Designing a nanobody against an acidic face of acyl carrier protein

A lone tyrosine, the only one in the sequence, sits beside a run of glutamates on a helix of this bacterial acyl carrier protein. That protein is our target, and the binder is a nanobody. Every structure here is modelled, and each effect on binding comes from a calculation on the interface rather than from an experiment.

Target sequence: MSLDIEAVVVSAIATQKQLDTASIKRESRLQDLGVSSLDAITIVYEVEEAFDVEIPNAELEKLETVGDIVDGIGNLLADK

Starting nanobody: QVQLVESGGALVQPGGSLRLSCAASGFTVSNNYMRWYRQAPGKEREWVATILPSGDLTAYEDSVKGRFTISRDDARNTVYLQMNSLKPEDTAVYYCAKVLRRFRGGPRRYSWGQGTQVTVSS

Residues are numbered sequentially along each chain, not by an antibody scheme. Each trial mutates the best design so far, called the reference, and is compared with it.

The first trial is Y33W, in CDR1, and its predicted effect is negative. Tryptophan offers a larger aromatic surface than tyrosine, but neither version of the nanobody is placed reliably on the target, so contacts cannot explain the loss.

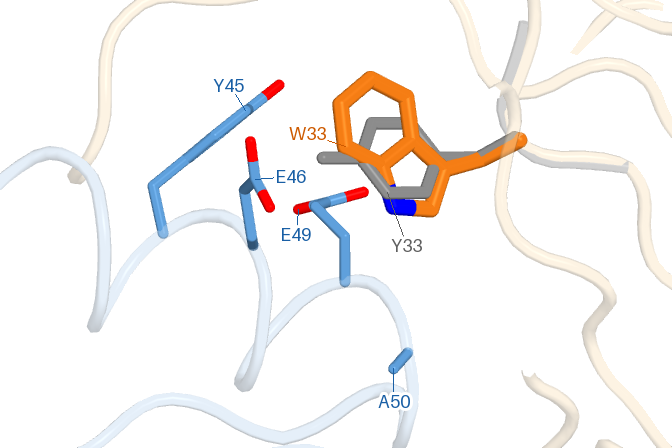
Y33W near target Tyr45, Glu46, Glu49 and Ala50, with the old side chain gray, the new one orange and target residues blue. Here and below, any dashes link polar atoms that lie close in one sampled model; the discussion ignores those that don't recur across predictions.

Next comes L57Y/T58F/A59H, which the calculation disfavors. It puts a row of bulky rings into CDR2, and the binding position remains uncertain.

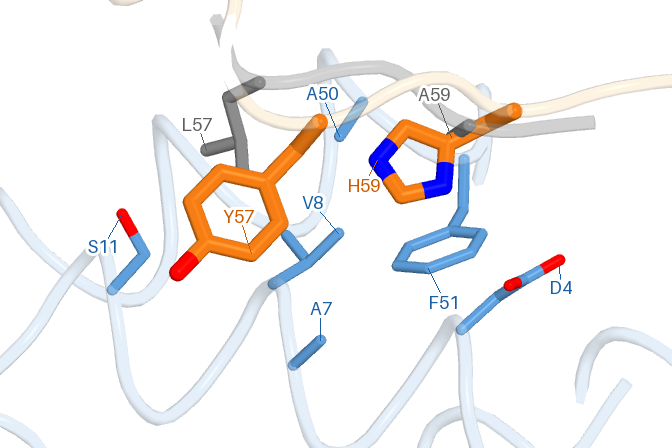
A59H and L57Y beside target Asp4, Ala7, Val8 and Phe51.

For A59H/V99N/R108W, the predicted effect is negative. CDR2 gains a histidine, while CDR3 trades a valine for a polar amide and an arginine for an uncharged ring system. Without a dependable model of the complex, the cause stays open.

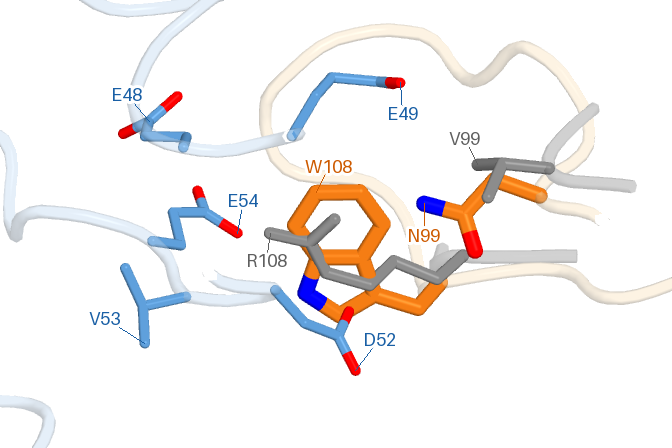
R108W and V99N with target Glu48, Glu49, Asp52 and Glu54.

R35I/L57R/R108Y is disfavored by the calculation. It removes positive charge from CDR1 and CDR3 and adds some to CDR2, again without yielding a trustworthy placement.

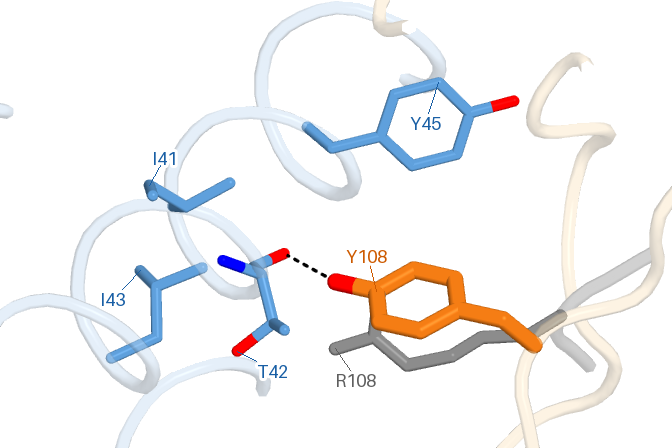
R108Y near target Ile41, Thr42, Ile43 and Tyr45, with the old binder superimposed on the new pose.

With T50K, in CDR2, the predicted effect is neutral. The new lysine forms a salt bridge with target Asp52 and hydrogen bonds to the backbone of target Glu49 and Ala50. That is sensible chemistry for an acidic surface, yet it brings no clear gain, and the threonine stays.

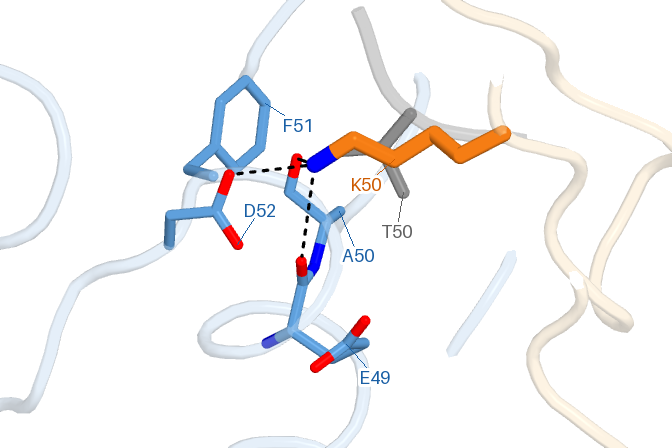
T50K beside target Glu49, Ala50, Phe51 and Asp52.

The calculation disfavors R35F/G105K/R108A. Arginines in CDR1 and CDR3 become nonpolar, and a flexible CDR3 glycine becomes lysine. There are no reliable contacts to interpret, and the starting nanobody remains the reference.

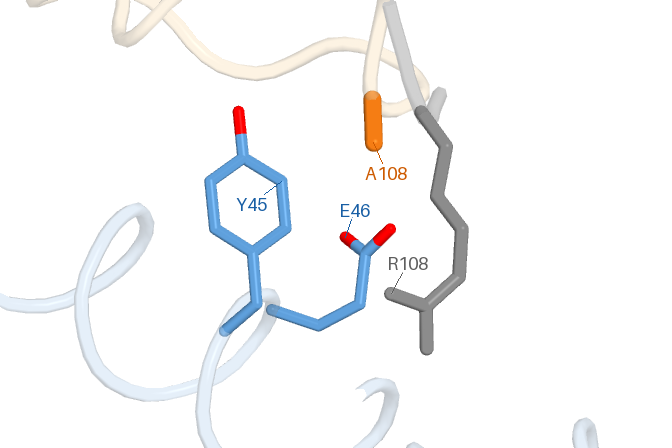
R108A near target Tyr45 and Glu46, with the old binder superimposed on the new pose.

R109Y, in CDR3, has a positive predicted effect and is carried forward. The nanobody now takes up a defined position, although its Tyr109 makes no lasting contact with the target. The benefit may be indirect, perhaps through the shape of the loop.

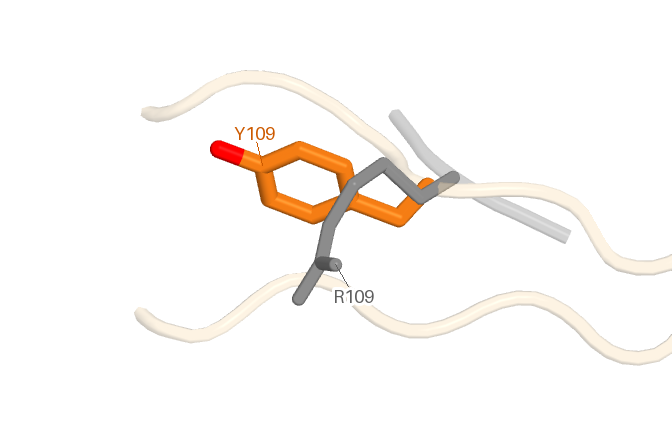
R109Y, with no target residue close enough to be drawn.

N32Y/Y33F/G55T is favored by the calculation and becomes the reference. In CDR1, Tyr33 rested against target Tyr45 and Glu49, whereas Phe33, lacking the hydroxyl, lies against target Glu46, Glu49 and Ala50. A plain ring may suit the alanine and the carbon stems of those glutamates.

Meanwhile, binder Arg104 reaches target Ile41, and binder Arg108 exchanges a salt bridge with target Asp52 for one with Glu54. The nanobody's new Tyr32 and Thr55 make no persistent target contact, but they could act indirectly, so the credit belongs to the set.

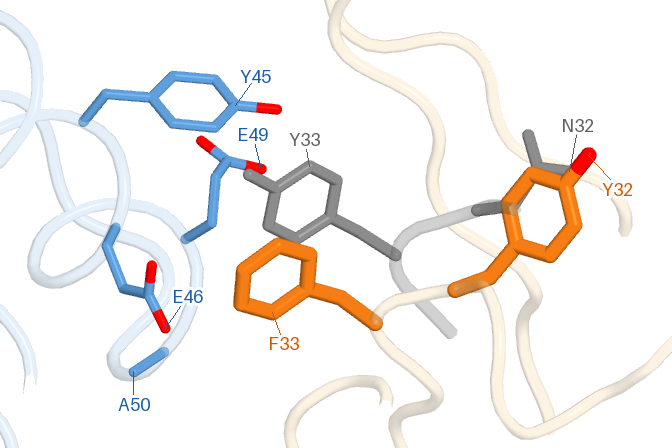
Y33F and N32Y with target Tyr45, Glu46, Glu49 and Ala50.

The predicted effect of F33L/R101K/Y110G is strongly negative. In CDR3, Arg101 formed salt bridges with target Glu48, Glu49 and Glu54 while lying against Tyr45 and Glu49. Lysine retains only the Glu54 bridge and the backbone hydrogen bond to Tyr45, plausibly because its small amine cannot span the cluster as arginine's broad guanidinium does.

The smaller binder Leu33 loses target Glu46 and Ala50, and binder Gly110 gives up a marginal contact with target Asp52. Further contacts fall away at binder Arg35, Leu52 and Tyr60, though Arg108 regains its bridge to target Asp52. No single mutation can be assigned the loss.

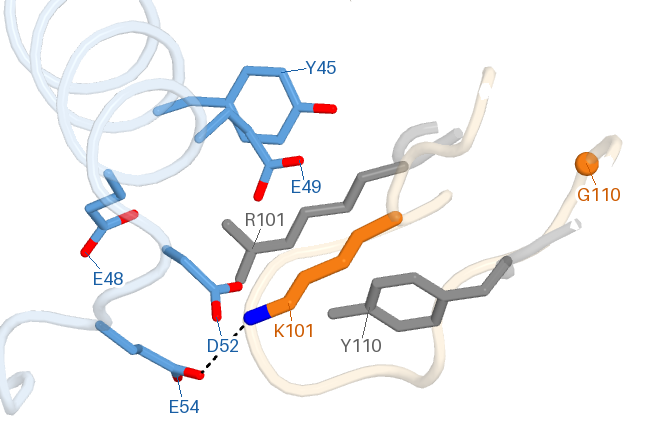
R101K and Y110G with target Tyr45, Glu48, Glu49, Asp52 and Glu54.

R104K/R108H, both in CDR3, is heavily disfavored. Binder Arg104 lay along target Ile41, Val44, Tyr45 and Leu60, paired with Glu48, and hydrogen bonded to Asn57 and the Ile55 backbone. Lysine keeps the salt bridge and part of the packing but loses those hydrogen bonds. Binder His108 still touches and hydrogen bonds to target Glu49, but lacks arginine's salt bridges to target Glu49 and Glu54 and its bond to the Val53 backbone. Both replacements seem to have too little reach.

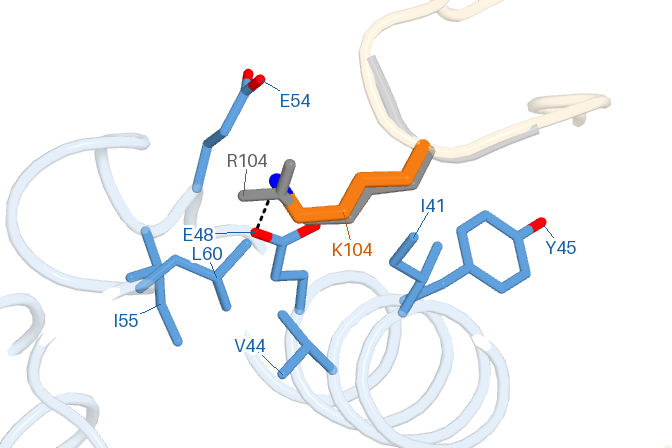
R104K among target Val44, Tyr45, Glu48, Ile55 and Leu60.

For T50M/R104K, the predicted effect is strongly negative. In the reference, binder Thr50 sits against target Ala50 and hydrogen bonds to its backbone, a role that methionine's longer, nonpolar side chain is ill suited to fill. With binder Arg104 replaced as well, the complex can no longer be modelled reliably, and the two effects cannot be separated.

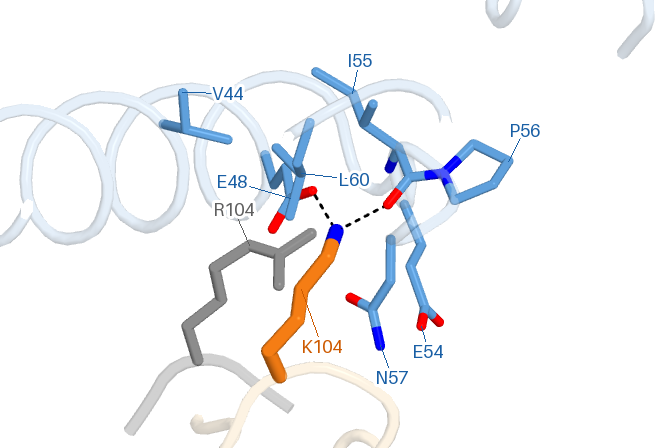
R104K with target Val44, Glu48, Ile55, Asn57 and Leu60.

The calculation favors T58A/R102P/Y110H, and all three mutations are kept. In CDR2, Ala58 only grazes target Asp4 and Val8, as threonine did. In CDR3, neither Pro102 nor His110 holds a target contact. Binder Arg108 gains packing and a salt bridge with target Asp52, while binder Phe33, Tyr37 and Arg104 each lose some packing. Proline might stiffen the loop between the contacting arginines, but the contacts offer no clear explanation.

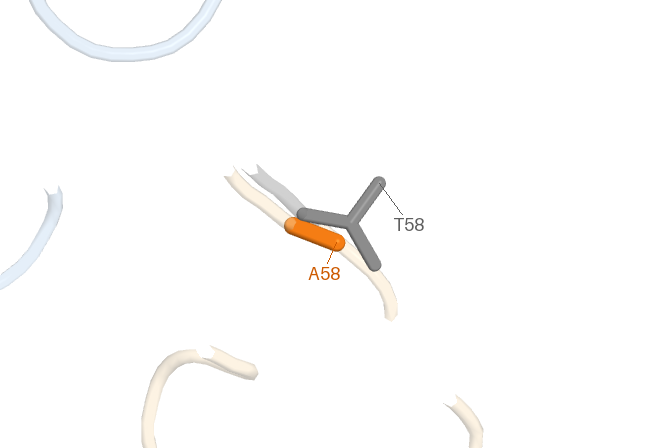
T58A, with no target residue near enough to be shown.

R104H has a negative predicted effect. Histidine hydrogen bonds to target Glu48 and Asn57 and touches Leu60, but the Glu48 salt bridge, the Ile55 backbone bond and the packing against Val44, Tyr45 and Glu48 all disappear. This trial isolates binder position 104, and suggests that the site rewards arginine's combination of length and charge.

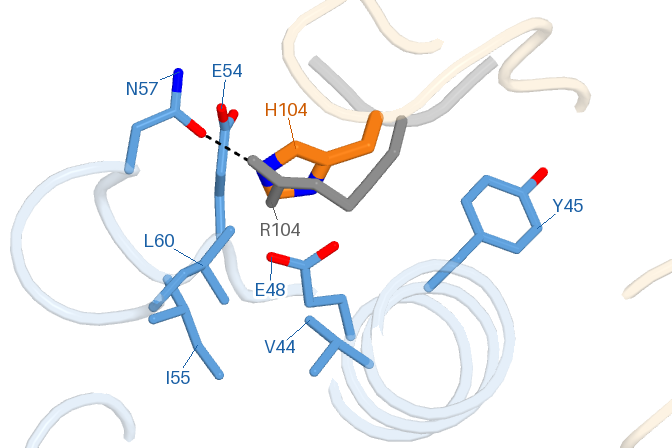
R104H among target Val44, Tyr45, Glu48, Ile55, Asn57 and Leu60.

R101D is strongly disfavored by the calculation. It places a short, negative side chain where binder Arg101 paired with target Glu48, Glu49 and Glu54, and the nanobody no longer finds a dependable position. Lost salt bridges and charge repulsion are the likely causes.

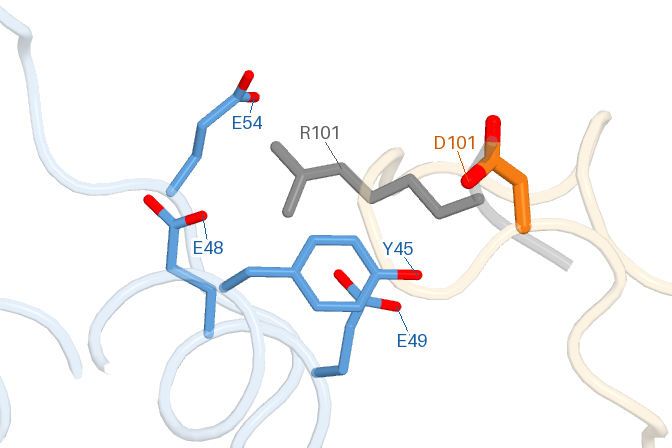
R101D near target Tyr45, Glu48, Glu49 and Glu54, with the variant superimposed on the earlier design's pose.

With L52Y/S54G/A58T, all in CDR2, the predicted effect is strongly negative. Binder Leu52 rested on target Glu46 and Ala50. Tyrosine keeps the Ala50 contact but trades packing against Glu46 for a hydrogen bond to its backbone. Binder positions 54 and 58 still make little or no contact, and framework Tyr37 regains packing against target Asp52. The new ring may be too bulky, or glycine may loosen the loop, but the contacts do not account for so large a loss.

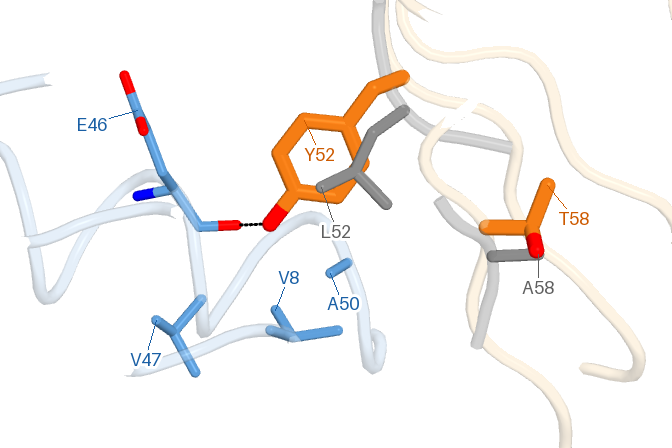
L52Y and A58T with target Val8, Glu46, Val47 and Ala50.

The calculation heavily disfavors L52V/A59K. Binder Ala59 was tucked against target Ala50 and Phe51, a nonpolar spot where a long, charged lysine may not fit. Valine also shortens binder residue 52, which reached target Glu46 and Ala50. Either CDR2 mutation could be responsible, and the variant's placement is too uncertain to tell.

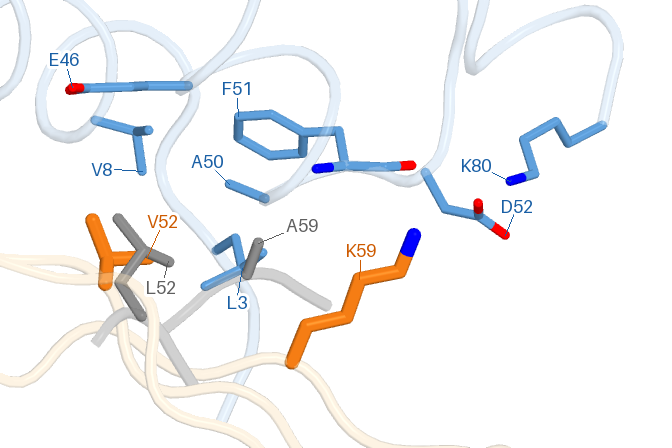
A59K and L52V with target Val8, Glu46, Ala50 and Phe51.

L52I/L100D has a positive predicted effect, and both mutations are kept. Binder Ile52 stays on target Ala50 and contacts Val8 instead of Glu46, giving it a more hydrophobic partner. Binder Phe33 also recovers its contact with target Ala50. In CDR3, Asp100 makes no sustained target contact, which may be why an acid is tolerated there, right beside Arg101. The gain could come from either mutation or both.

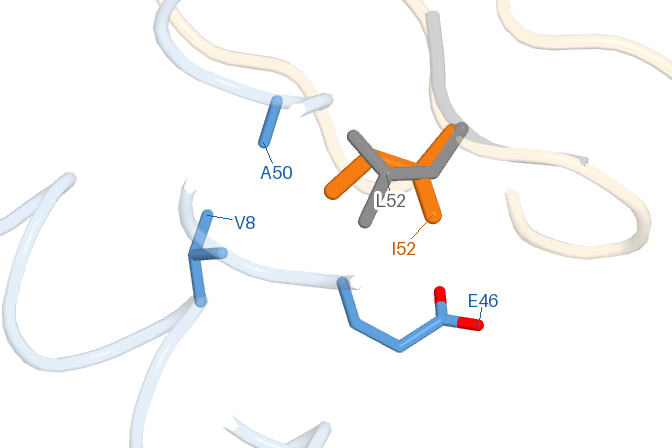
L52I beside target Val8, Glu46 and Ala50.

This design is the best overall, and the calculation favors it strongly over the start. It carries N32Y/Y33F/L52I/G55T/T58A/L100D/R102P/R109Y/Y110H, and its interface is modelled with confidence.

Final nanobody: QVQLVESGGALVQPGGSLRLSCAASGFTVSNYFMRWYRQAPGKEREWVATIIPSTDLAAYEDSVKGRFTISRDDARNTVYLQMNSLKPEDTAVYYCAKVDRPFRGGPRYHSWGQGTQVTVSS

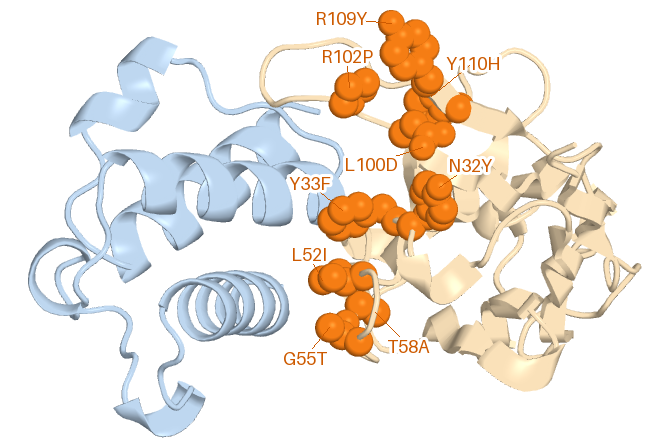
The whole final complex, with the target pale blue, the binder pale orange and side chains that differ from the start as orange spheres.

Against this target, the predictions favor arginines at binder positions 101, 104 and 108, which together engage target Glu48, Glu49, Asp52 and Glu54 and pack around Tyr45. The evidence is most direct for 101 and 104, each of which was mutated alone. Binder Arg35 adds salt bridges to target Glu49 and Asp52. The framework takes part too, with Tyr37 and Trp47 at target Asp52, and Tyr60 and Lys65 at target Asp4.

Around target Val8, Ala50 and Phe51, the favored binder is largely nonpolar: phenylalanine at 33, isoleucine at 52, leucine at 57 and a small alanine at 59, with threonine at 50 supplying a hydrogen bond to the target backbone. These preferences are less certain, because most were tested in combination.

The predictions argue against an acid at binder position 101 and histidine at 104. They also disfavor combinations that substitute lysine for those arginines or add bulk at 52 or 59. Positions with no steady target contact, such as binder residue 109, are still worth varying, since a mutation there can improve predicted binding.